A phenylalanine near the end of a helix lies amid the hydrophobic side chains of this site on the target, a SpoIIAA-like protein from Maribacter.

Target sequence: MKRIKELELLNQIREIREFDFGIFYFFKKGIIISEMNKGVLFRWEDASKVVTAAENIYGLEIPIIYIANRINNYYVVPSNWLKFYQNRHKMAFYGLVGQTTGSRASLLLERFFFKNSIIQFNDLDDAVLWAVEKSHLKTYPLSH

Starting design, a minibinder of 79 residues: NFPREEAIKYRIKGKEVIFYADNGPSVTVKSEIKDGLLLVYYPVQDEPSALSFEPDGDGYALVLEDEGVKVYFFQYQPQ

Predicted starting complex, target first:
Amino acid sequence: MKRIKELELLNQIREIREFDFGIFYFFKKGIIISEMNKGVLFRWEDASKVVTAAENIYGLEIPIIYIANRINNYYVVPSNWLKFYQNRHKMAFYGLVGQTTGSRASLLLERFFFKNSIIQFNDLDDAVLWAVEKSHLKTYPLSH
Amino acid sequence: NFPREEAIKYRIKGKEVIFYADNGPSVTVKSEIKDGLLLVYYPVQDEPSALSFEPDGDGYALVLEDEGVKVYFFQYQPQ
């Protein structure tokens, strides 16, 4: 499975944040790609640290395009899917590369809350192309 | 399958279902009971999600099932 370090877009990195739960690469134009550590129990409290970092780096005006590059299996606490749903407006686009989380039950909850909001890709290159295309969308509100 | 303590909790109130995370915030979505199922209507989705009922003590748990895997939502018990 391709890793973020193998991407041709490395010169677009603004910041790298290494957490106990994984590495998050913050690119120009609001693109964030993550690689979670193996066997981590990922909580909303962990995700909220990433959200705060994104707001500090990008501000609130541009859309965030998030790619989870799932090179390792990790677990999500079931109640966290509810918190992710409540906070779904903070991420404009959500891409997923590779196999889902390690349990069928966690996958079922992910699909229950986010079925139409998560786009799955078989490889990282396709997800990156998708994210670049989304980053060219206008970010300012249209006048009504 | 998750332990009961970690499971999402629910309460049905009229044509809405309320989902609760542990002592955290809740989410309310439109619902209806039809043909023995709870149909849950998320915004911007074309089709509802269907949950079944299974007995749990004096009441019911909701069950999300696919290909033999079950995830349970238990009735909310306020403290």

All structures and binding effects described here are predicted by computation, not measured in a laboratory.

That phenylalanine is the target's Phe112, and the starting binder surrounds it with Phe19, Tyr42, Ser49, Leu51, Leu64 and Phe73. Each design below makes substitutions in the binder and is compared with the best design so far, from which it is built. Substitutions carry forward only where stated.

Problem: What does histidine in place of Ala21 do?

Solution: Predicted binding stays about the same. On the second strand, alanine rests against target Ser79 and Leu82. Histidine hydrogen-bonds to Ser79 but leaves Leu82, which may be an even trade.

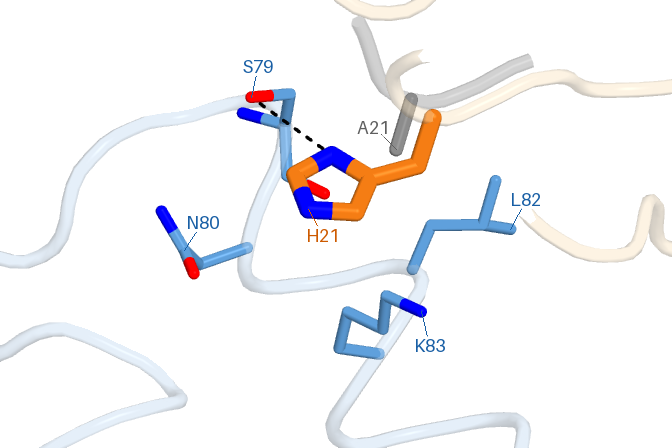
Histidine (orange) in place of Ala21 (gray), with target Ser79, Leu82 and Lys83 in blue. Only one of the repeated predictions is pictured each time, with dashes for its possible hydrogen bonds; the text goes by what most predictions agree on, which may be fewer bonds.

Problem: How does aspartate in place of Glu6 fare?

Solution: It is predicted to strengthen binding and carries forward. In this loop, glutamate only grazes target Pro78 and Ser79. Aspartate lies against target Val77, and its backbone hydrogen-bonds to that of Ser79. The shorter side chain may let the loop settle closer.

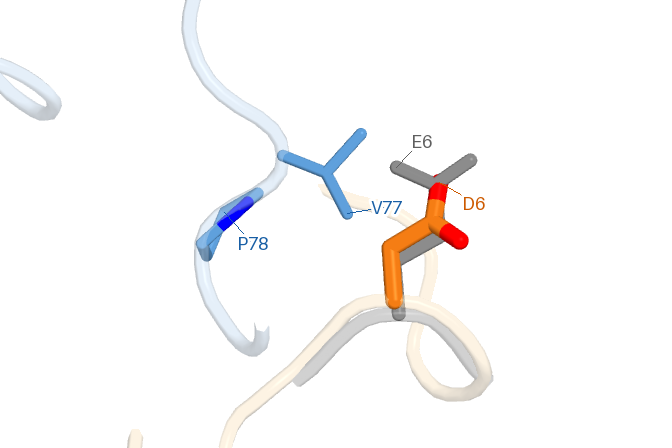
Aspartate in place of Glu6, beside target Val77 and Pro78.

Problem: What follows from asparagine in place of Tyr42 and glutamate in place of Asp66?

Solution: The model finds little difference. The loop tyrosine contacts target Tyr85, Phe112 and Phe113, whereas asparagine exchanges some of that packing for hydrogen bonds to Tyr85 and the Phe112 backbone. On the sixth strand, either acid forms a salt bridge with target Arg111.

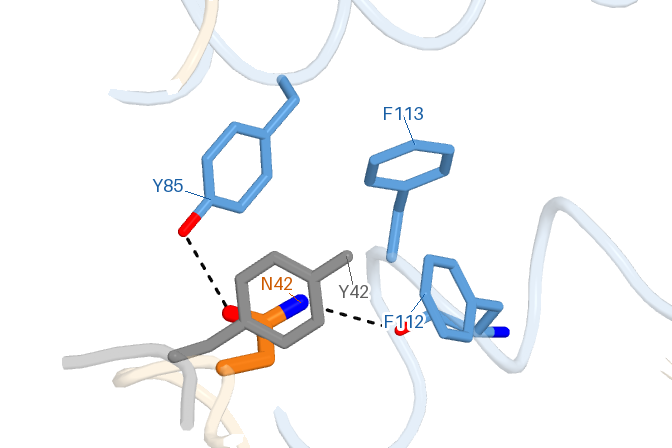
Asparagine in place of Tyr42, with target Tyr85, Phe112 and Phe113.

Problem: What about valine in place of Tyr20 with phenylalanine in place of Leu64?

Solution: This is an equally good predicted binder. Either residue at binder position 20 hardly reaches target Leu82. On the sixth strand, phenylalanine keeps leucine's contacts with target Leu108 and Phe112 but loses Leu109, so its bulk seems to add little.

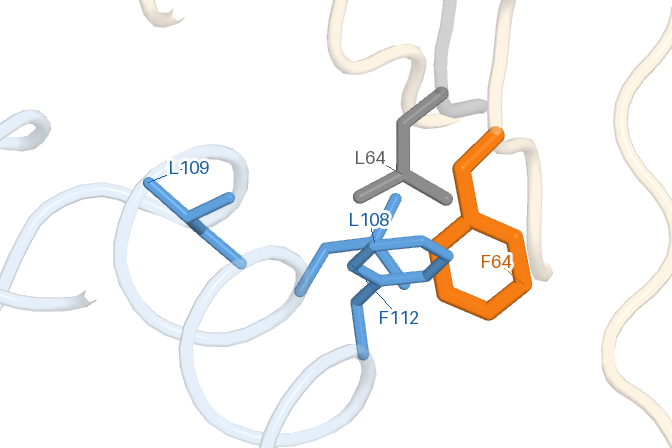
Phenylalanine in place of Leu64, near target Leu108, Leu109 and Phe112.

Problem: How do lysine in place of Gly24 and asparagine in place of Tyr42 perform together?

Solution: Computed binding is essentially unchanged. Binder position 24, on the third strand, has no lasting target contact with either residue. Asparagine again trades aromatic packing for hydrogen bonds, here to target Tyr85 and the backbones of Phe112 and Phe113.

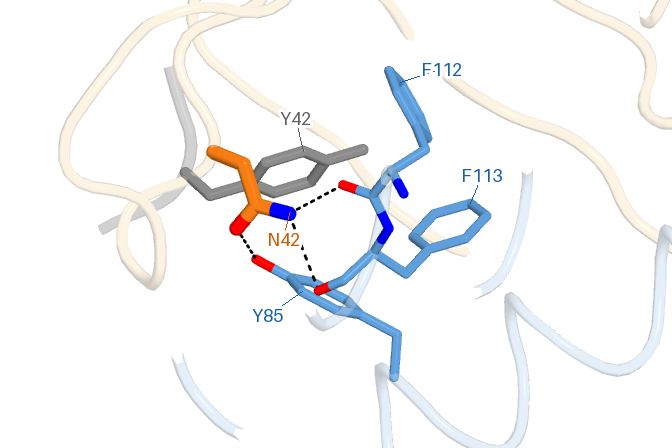
Target Tyr85, Phe112 and Phe113 around asparagine in place of Tyr42.

Problem: What happens with phenylalanine in place of Asp6 and tryptophan in place of Leu51?

Solution: The design is a poorer predicted binder. Phenylalanine preserves the loop's contacts and adds target Leu41. On the fifth strand, tryptophan meets target Phe112 as leucine does, but the binder's Phe73 loses touch with that ring. Crowding is plausible, though neither substitution is tested alone.

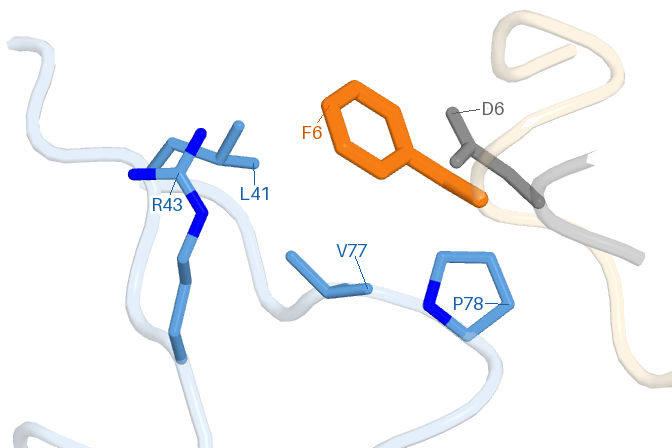
Phenylalanine in place of Asp6, with target Leu41, Val77 and Pro78.

Problem: What comes of asparagine in place of Tyr42 plus aspartate in place of Glu67?

Solution: The pair is computed to be neutral. Asparagine replaces tyrosine's packing with hydrogen bonds to target Tyr85 and the Phe112 backbone. In another loop, aspartate forms a salt bridge with target Arg104, where glutamate has no stable partner, yet no net benefit appears.

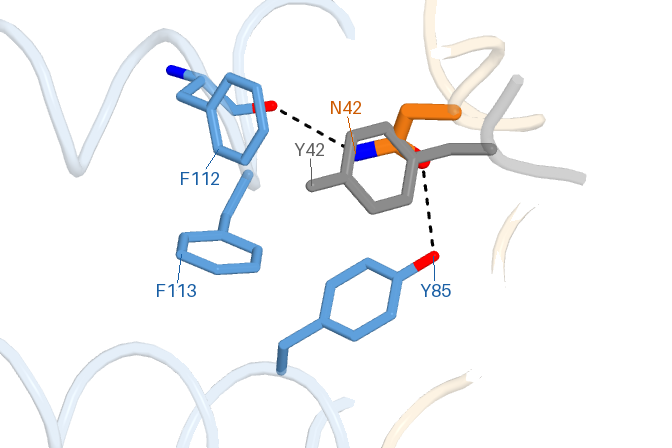
Asparagine in place of Tyr42, alongside target Tyr85, Phe112 and Phe113.

Problem: Does threonine in place of Ser26 matter?

Solution: Predicted binding holds level. Both residues hydrogen-bond to target Gln86 through the backbone of the third strand, an interaction that needs no extra methyl group.

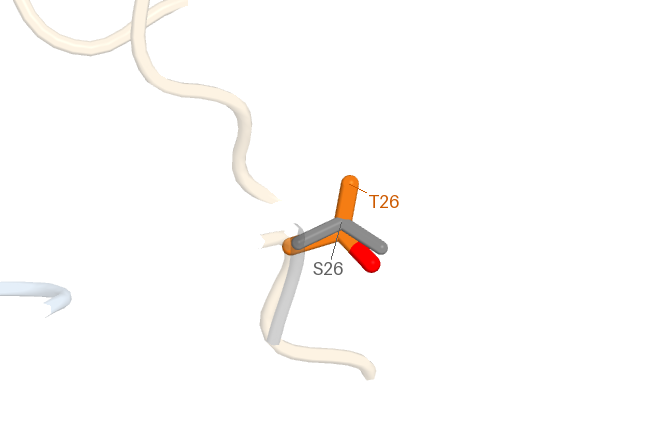
Threonine in place of Ser26, with no target residue near enough to show.

Problem: What is the effect of asparagine in place of Tyr42 with aspartate in place of Val44?

Solution: The design is more likely to bind, by the model, and both substitutions are kept. Asparagine hydrogen-bonds to target Tyr85 and the Phe113 backbone. In the same loop, valine merely brushes target Asn116, while aspartate forms a salt bridge with target Arg88. Since the earlier pairs containing asparagine are neutral, this charge pairing may make the difference, but aspartate is never tested alone.

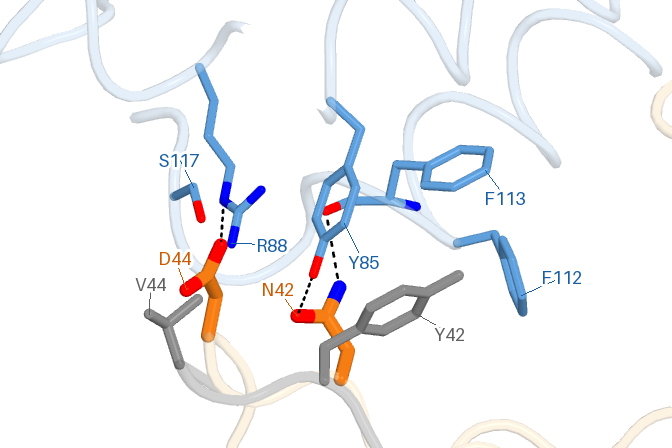
Asparagine in place of Tyr42 and aspartate in place of Val44, with target Tyr85, Arg88 and Phe113.

Problem: What does phenylalanine in place of Val29 do?

Solution: It gives a better predicted binder and joins the best design so far. Valine on the third strand makes no consistent target contact, whereas phenylalanine reaches target Tyr85 and Phe113. Its ring may restore aromatic packing given up with the binder's Tyr42.

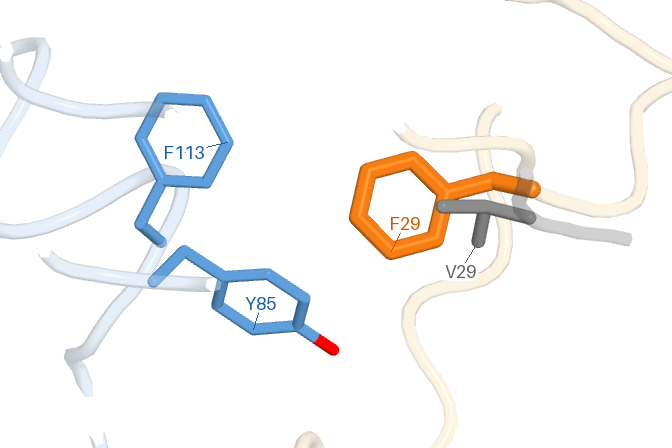
Phenylalanine in place of Val29, beside target Tyr85 and Phe113.

Problem: With Phe29 now on the same binder strand, how does threonine in place of Ser26 fare?

Solution: The model again sees no real change. The backbone hydrogen bond to target Gln86 persists, and threonine adds no contact.

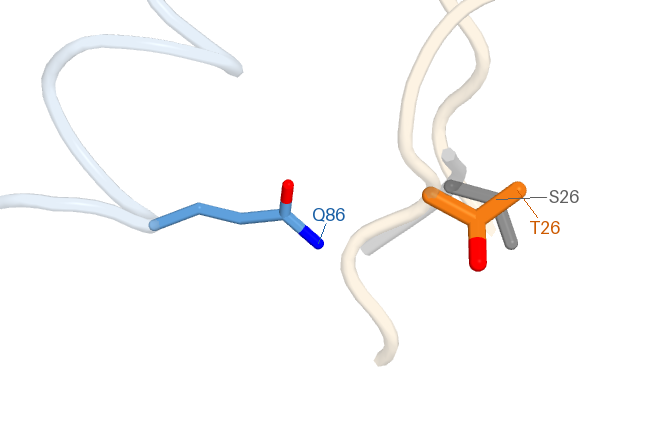
Threonine in place of Ser26, near target Gln86.

Problem: What about aspartate in place of Glu67 by itself?

Solution: Binding is predicted to be much the same. Glutamate has no firm target contact, and aspartate only skims target Arg104, without the salt bridge seen earlier.

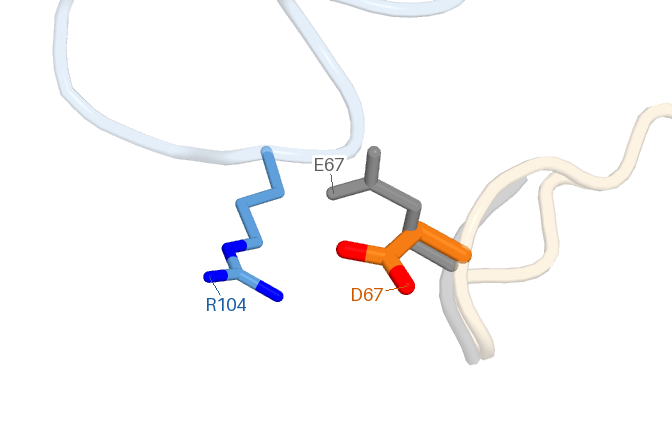
Aspartate in place of Glu67, near target Arg104.

Problem: What follows from aspartate in place of Pro43 and lysine in place of Leu64?

Solution: Together they are predicted to weaken binding. The loop loses proline's faint contact with target Tyr85. Leucine touches target Leu108, Leu109 and Phe112, but lysine retains only Leu108. A charge probably suits this hydrophobic patch poorly, and removing proline may loosen the loop; either could be responsible.

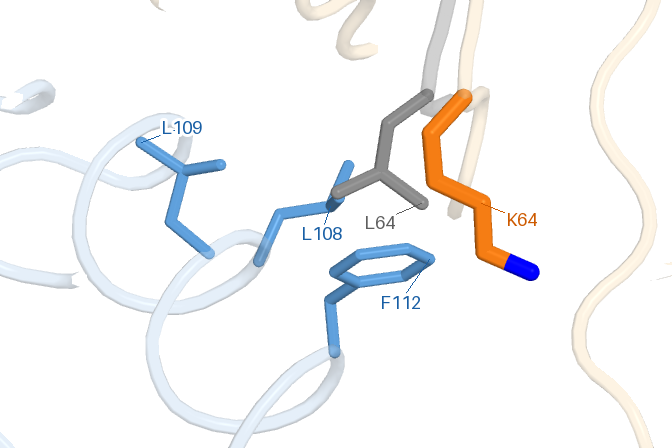
Lysine in place of Leu64, with target Leu108, Leu109 and Phe112.

Problem: How do lysine in place of Gly24 and threonine in place of Ser26 perform together?

Solution: The combination is computed to be favorable, and both carry forward. Threonine keeps the backbone hydrogen bond and now nestles against target Leu82 and Gln86, while the binder's Asp22 gains a salt bridge with target Lys83. Lysine, like glycine, makes no sustained target contact. Because threonine alone is neutral, lysine may act indirectly, perhaps by restricting the strand's backbone.

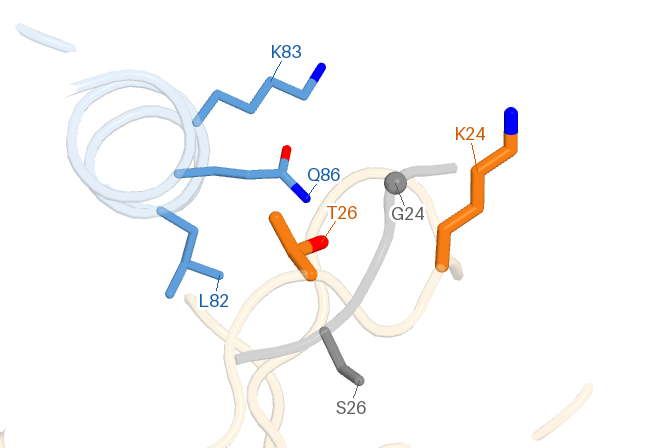
Lysine in place of Gly24 and threonine in place of Ser26, with target Leu82, Lys83 and Gln86.

Problem: Does leucine in place of Phe19 matter?

Solution: The design is about as likely to bind, by the model. This second-strand position keeps target Leu82 and switches from target Phe112 to Phe113, suggesting that another sizeable hydrophobic residue can serve.

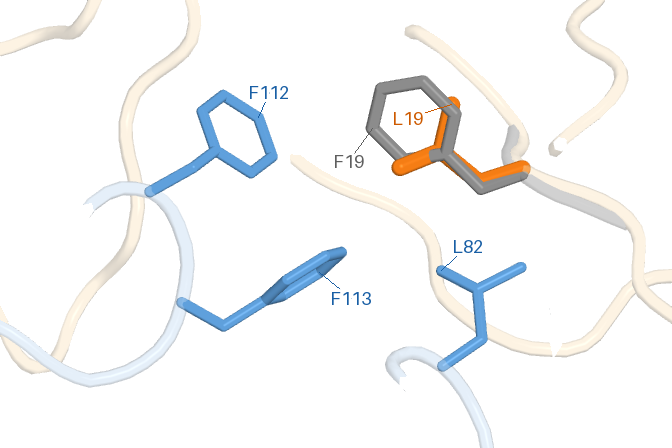
Leucine in place of Phe19, among target Leu82, Phe112 and Phe113.

Problem: What happens with arginine in place of Ile8?

Solution: The result is a far poorer predicted binder. From its loop, isoleucine fits against target Pro78, Ser79, Leu82 and Phe113. Arginine touches only target Ser79 and Leu109, and the binder's Asp6 loses its contact with target Val77 and its backbone pairing with Ser79. A long, charged side chain in this largely nonpolar spot probably dislodges the loop.

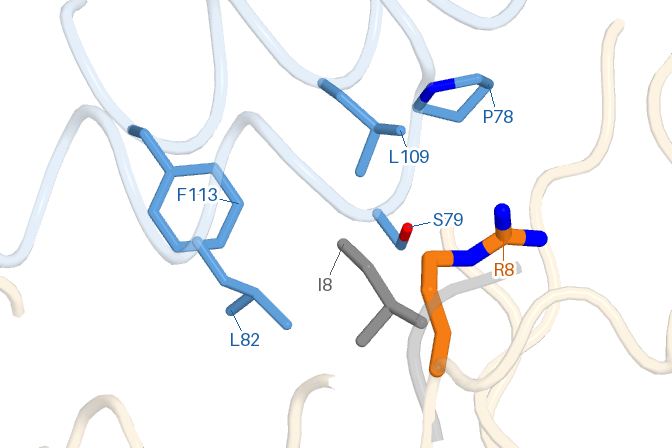
Arginine in place of Ile8, with target Pro78, Ser79, Leu82, Leu109 and Phe113.

Problem: How does arginine in place of Gln45 fare?

Solution: Predicted binding hardly moves. The loop's hydrogen bond shifts from the backbone of target Phe112 to that of Arg111, and the binder's Asp46 gains one to target Asn116. Arginine also lies against target Lys115, where like charges may offset any gain.

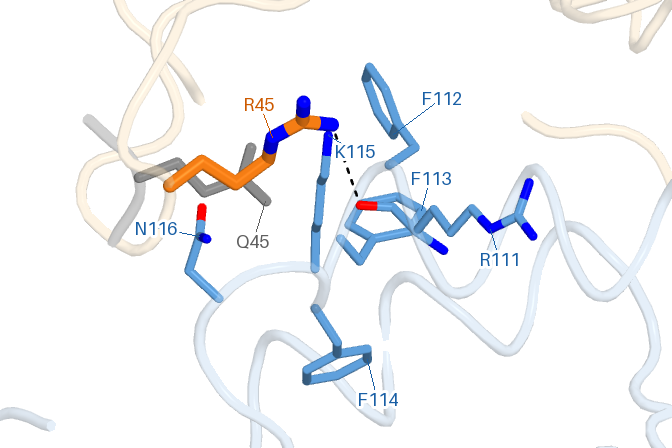
Arginine in place of Gln45, near target Arg111, Phe112, Lys115 and Asn116.

Problem: What comes of leucine in place of Asp66 plus aspartate in place of Phe73?

Solution: This pair is computed to be unfavorable. Leucine still touches target Leu108 but cannot form the salt bridge with target Arg111. On the seventh strand, aspartate gives up phenylalanine's contacts with target Leu109 and Phe112. Both losses plausibly matter, and their shares cannot be separated.

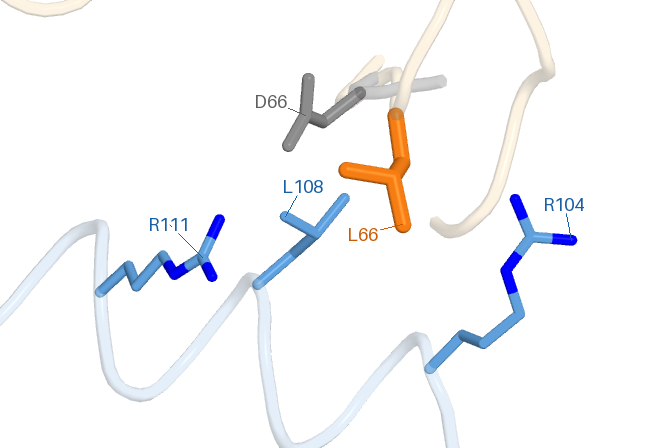
Leucine in place of Asp66, with target Arg104, Leu108 and Arg111.

Problem: What is the effect of leucine in place of Phe19 with asparagine in place of Gln45?

Solution: Modelled binding remains similar. Leucine holds on to target Leu82 but not Phe112, which the binder's Phe29 now reaches, perhaps compensating. Asparagine, a shorter amide, preserves glutamine's hydrogen bond to the target's Phe112 backbone.

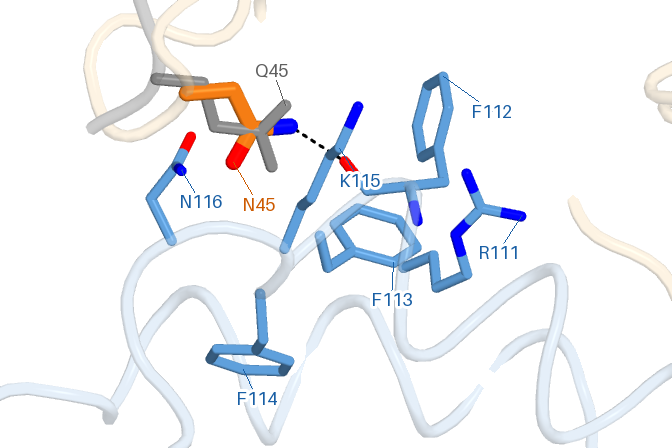
Asparagine in place of Gln45, near target Arg111, Phe112 and Phe113.

The best design overall is a far better predicted binder than the start, and differs from it by carrying Asp6, Lys24, Thr26, Phe29, Asn42 and Asp44.

Final sequence: NFPREDAIKYRIKGKEVIFYADNKPTVTFKSEIKDGLLLVYNPDQDEPSALSFEPDGDGYALVLEDEGVKVYFFQYQPQ

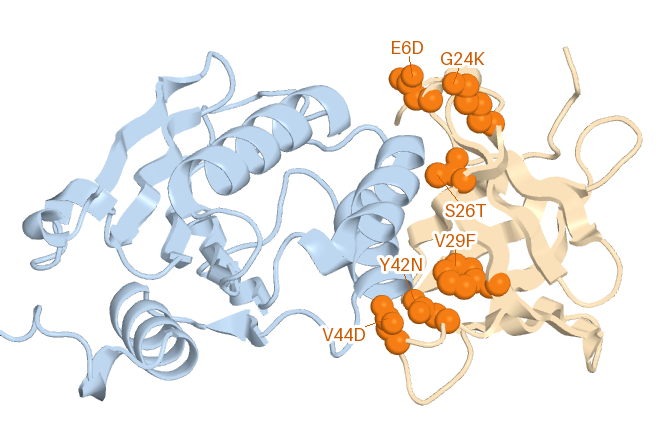
The final complex, with the target in pale blue, the binder in pale orange and the substituted side chains as orange spheres.

Against this target, the predictions favor a hydrophobic binder face covering target Leu82, Tyr85, Leu108, Leu109, Phe112 and Phe113. The binder supplies it with isoleucine at 8, an aromatic ring at 29, phenylalanine or leucine at 19, and nonpolar side chains at 51, 64, 71 and 73.

Around that face, they favor aspartate at binder position 6, where the backbone pairs with target Ser79, and acids at binder positions 22, 44 and 66, opposite target Lys83, Arg88 and Arg111. Amides at binder positions 42 and 45 hydrogen-bond to the target's backbone at the helix end. The binder's Asn42 with Asp44, and Lys24 with Thr26, are supported as pairs.

Above all, the predictions disfavor arginine at binder position 8. With less certainty, since the evidence comes from paired substitutions, they also argue against a charge at 64 or 73 and the bulk of tryptophan at 51, all positions that border the target's Phe112.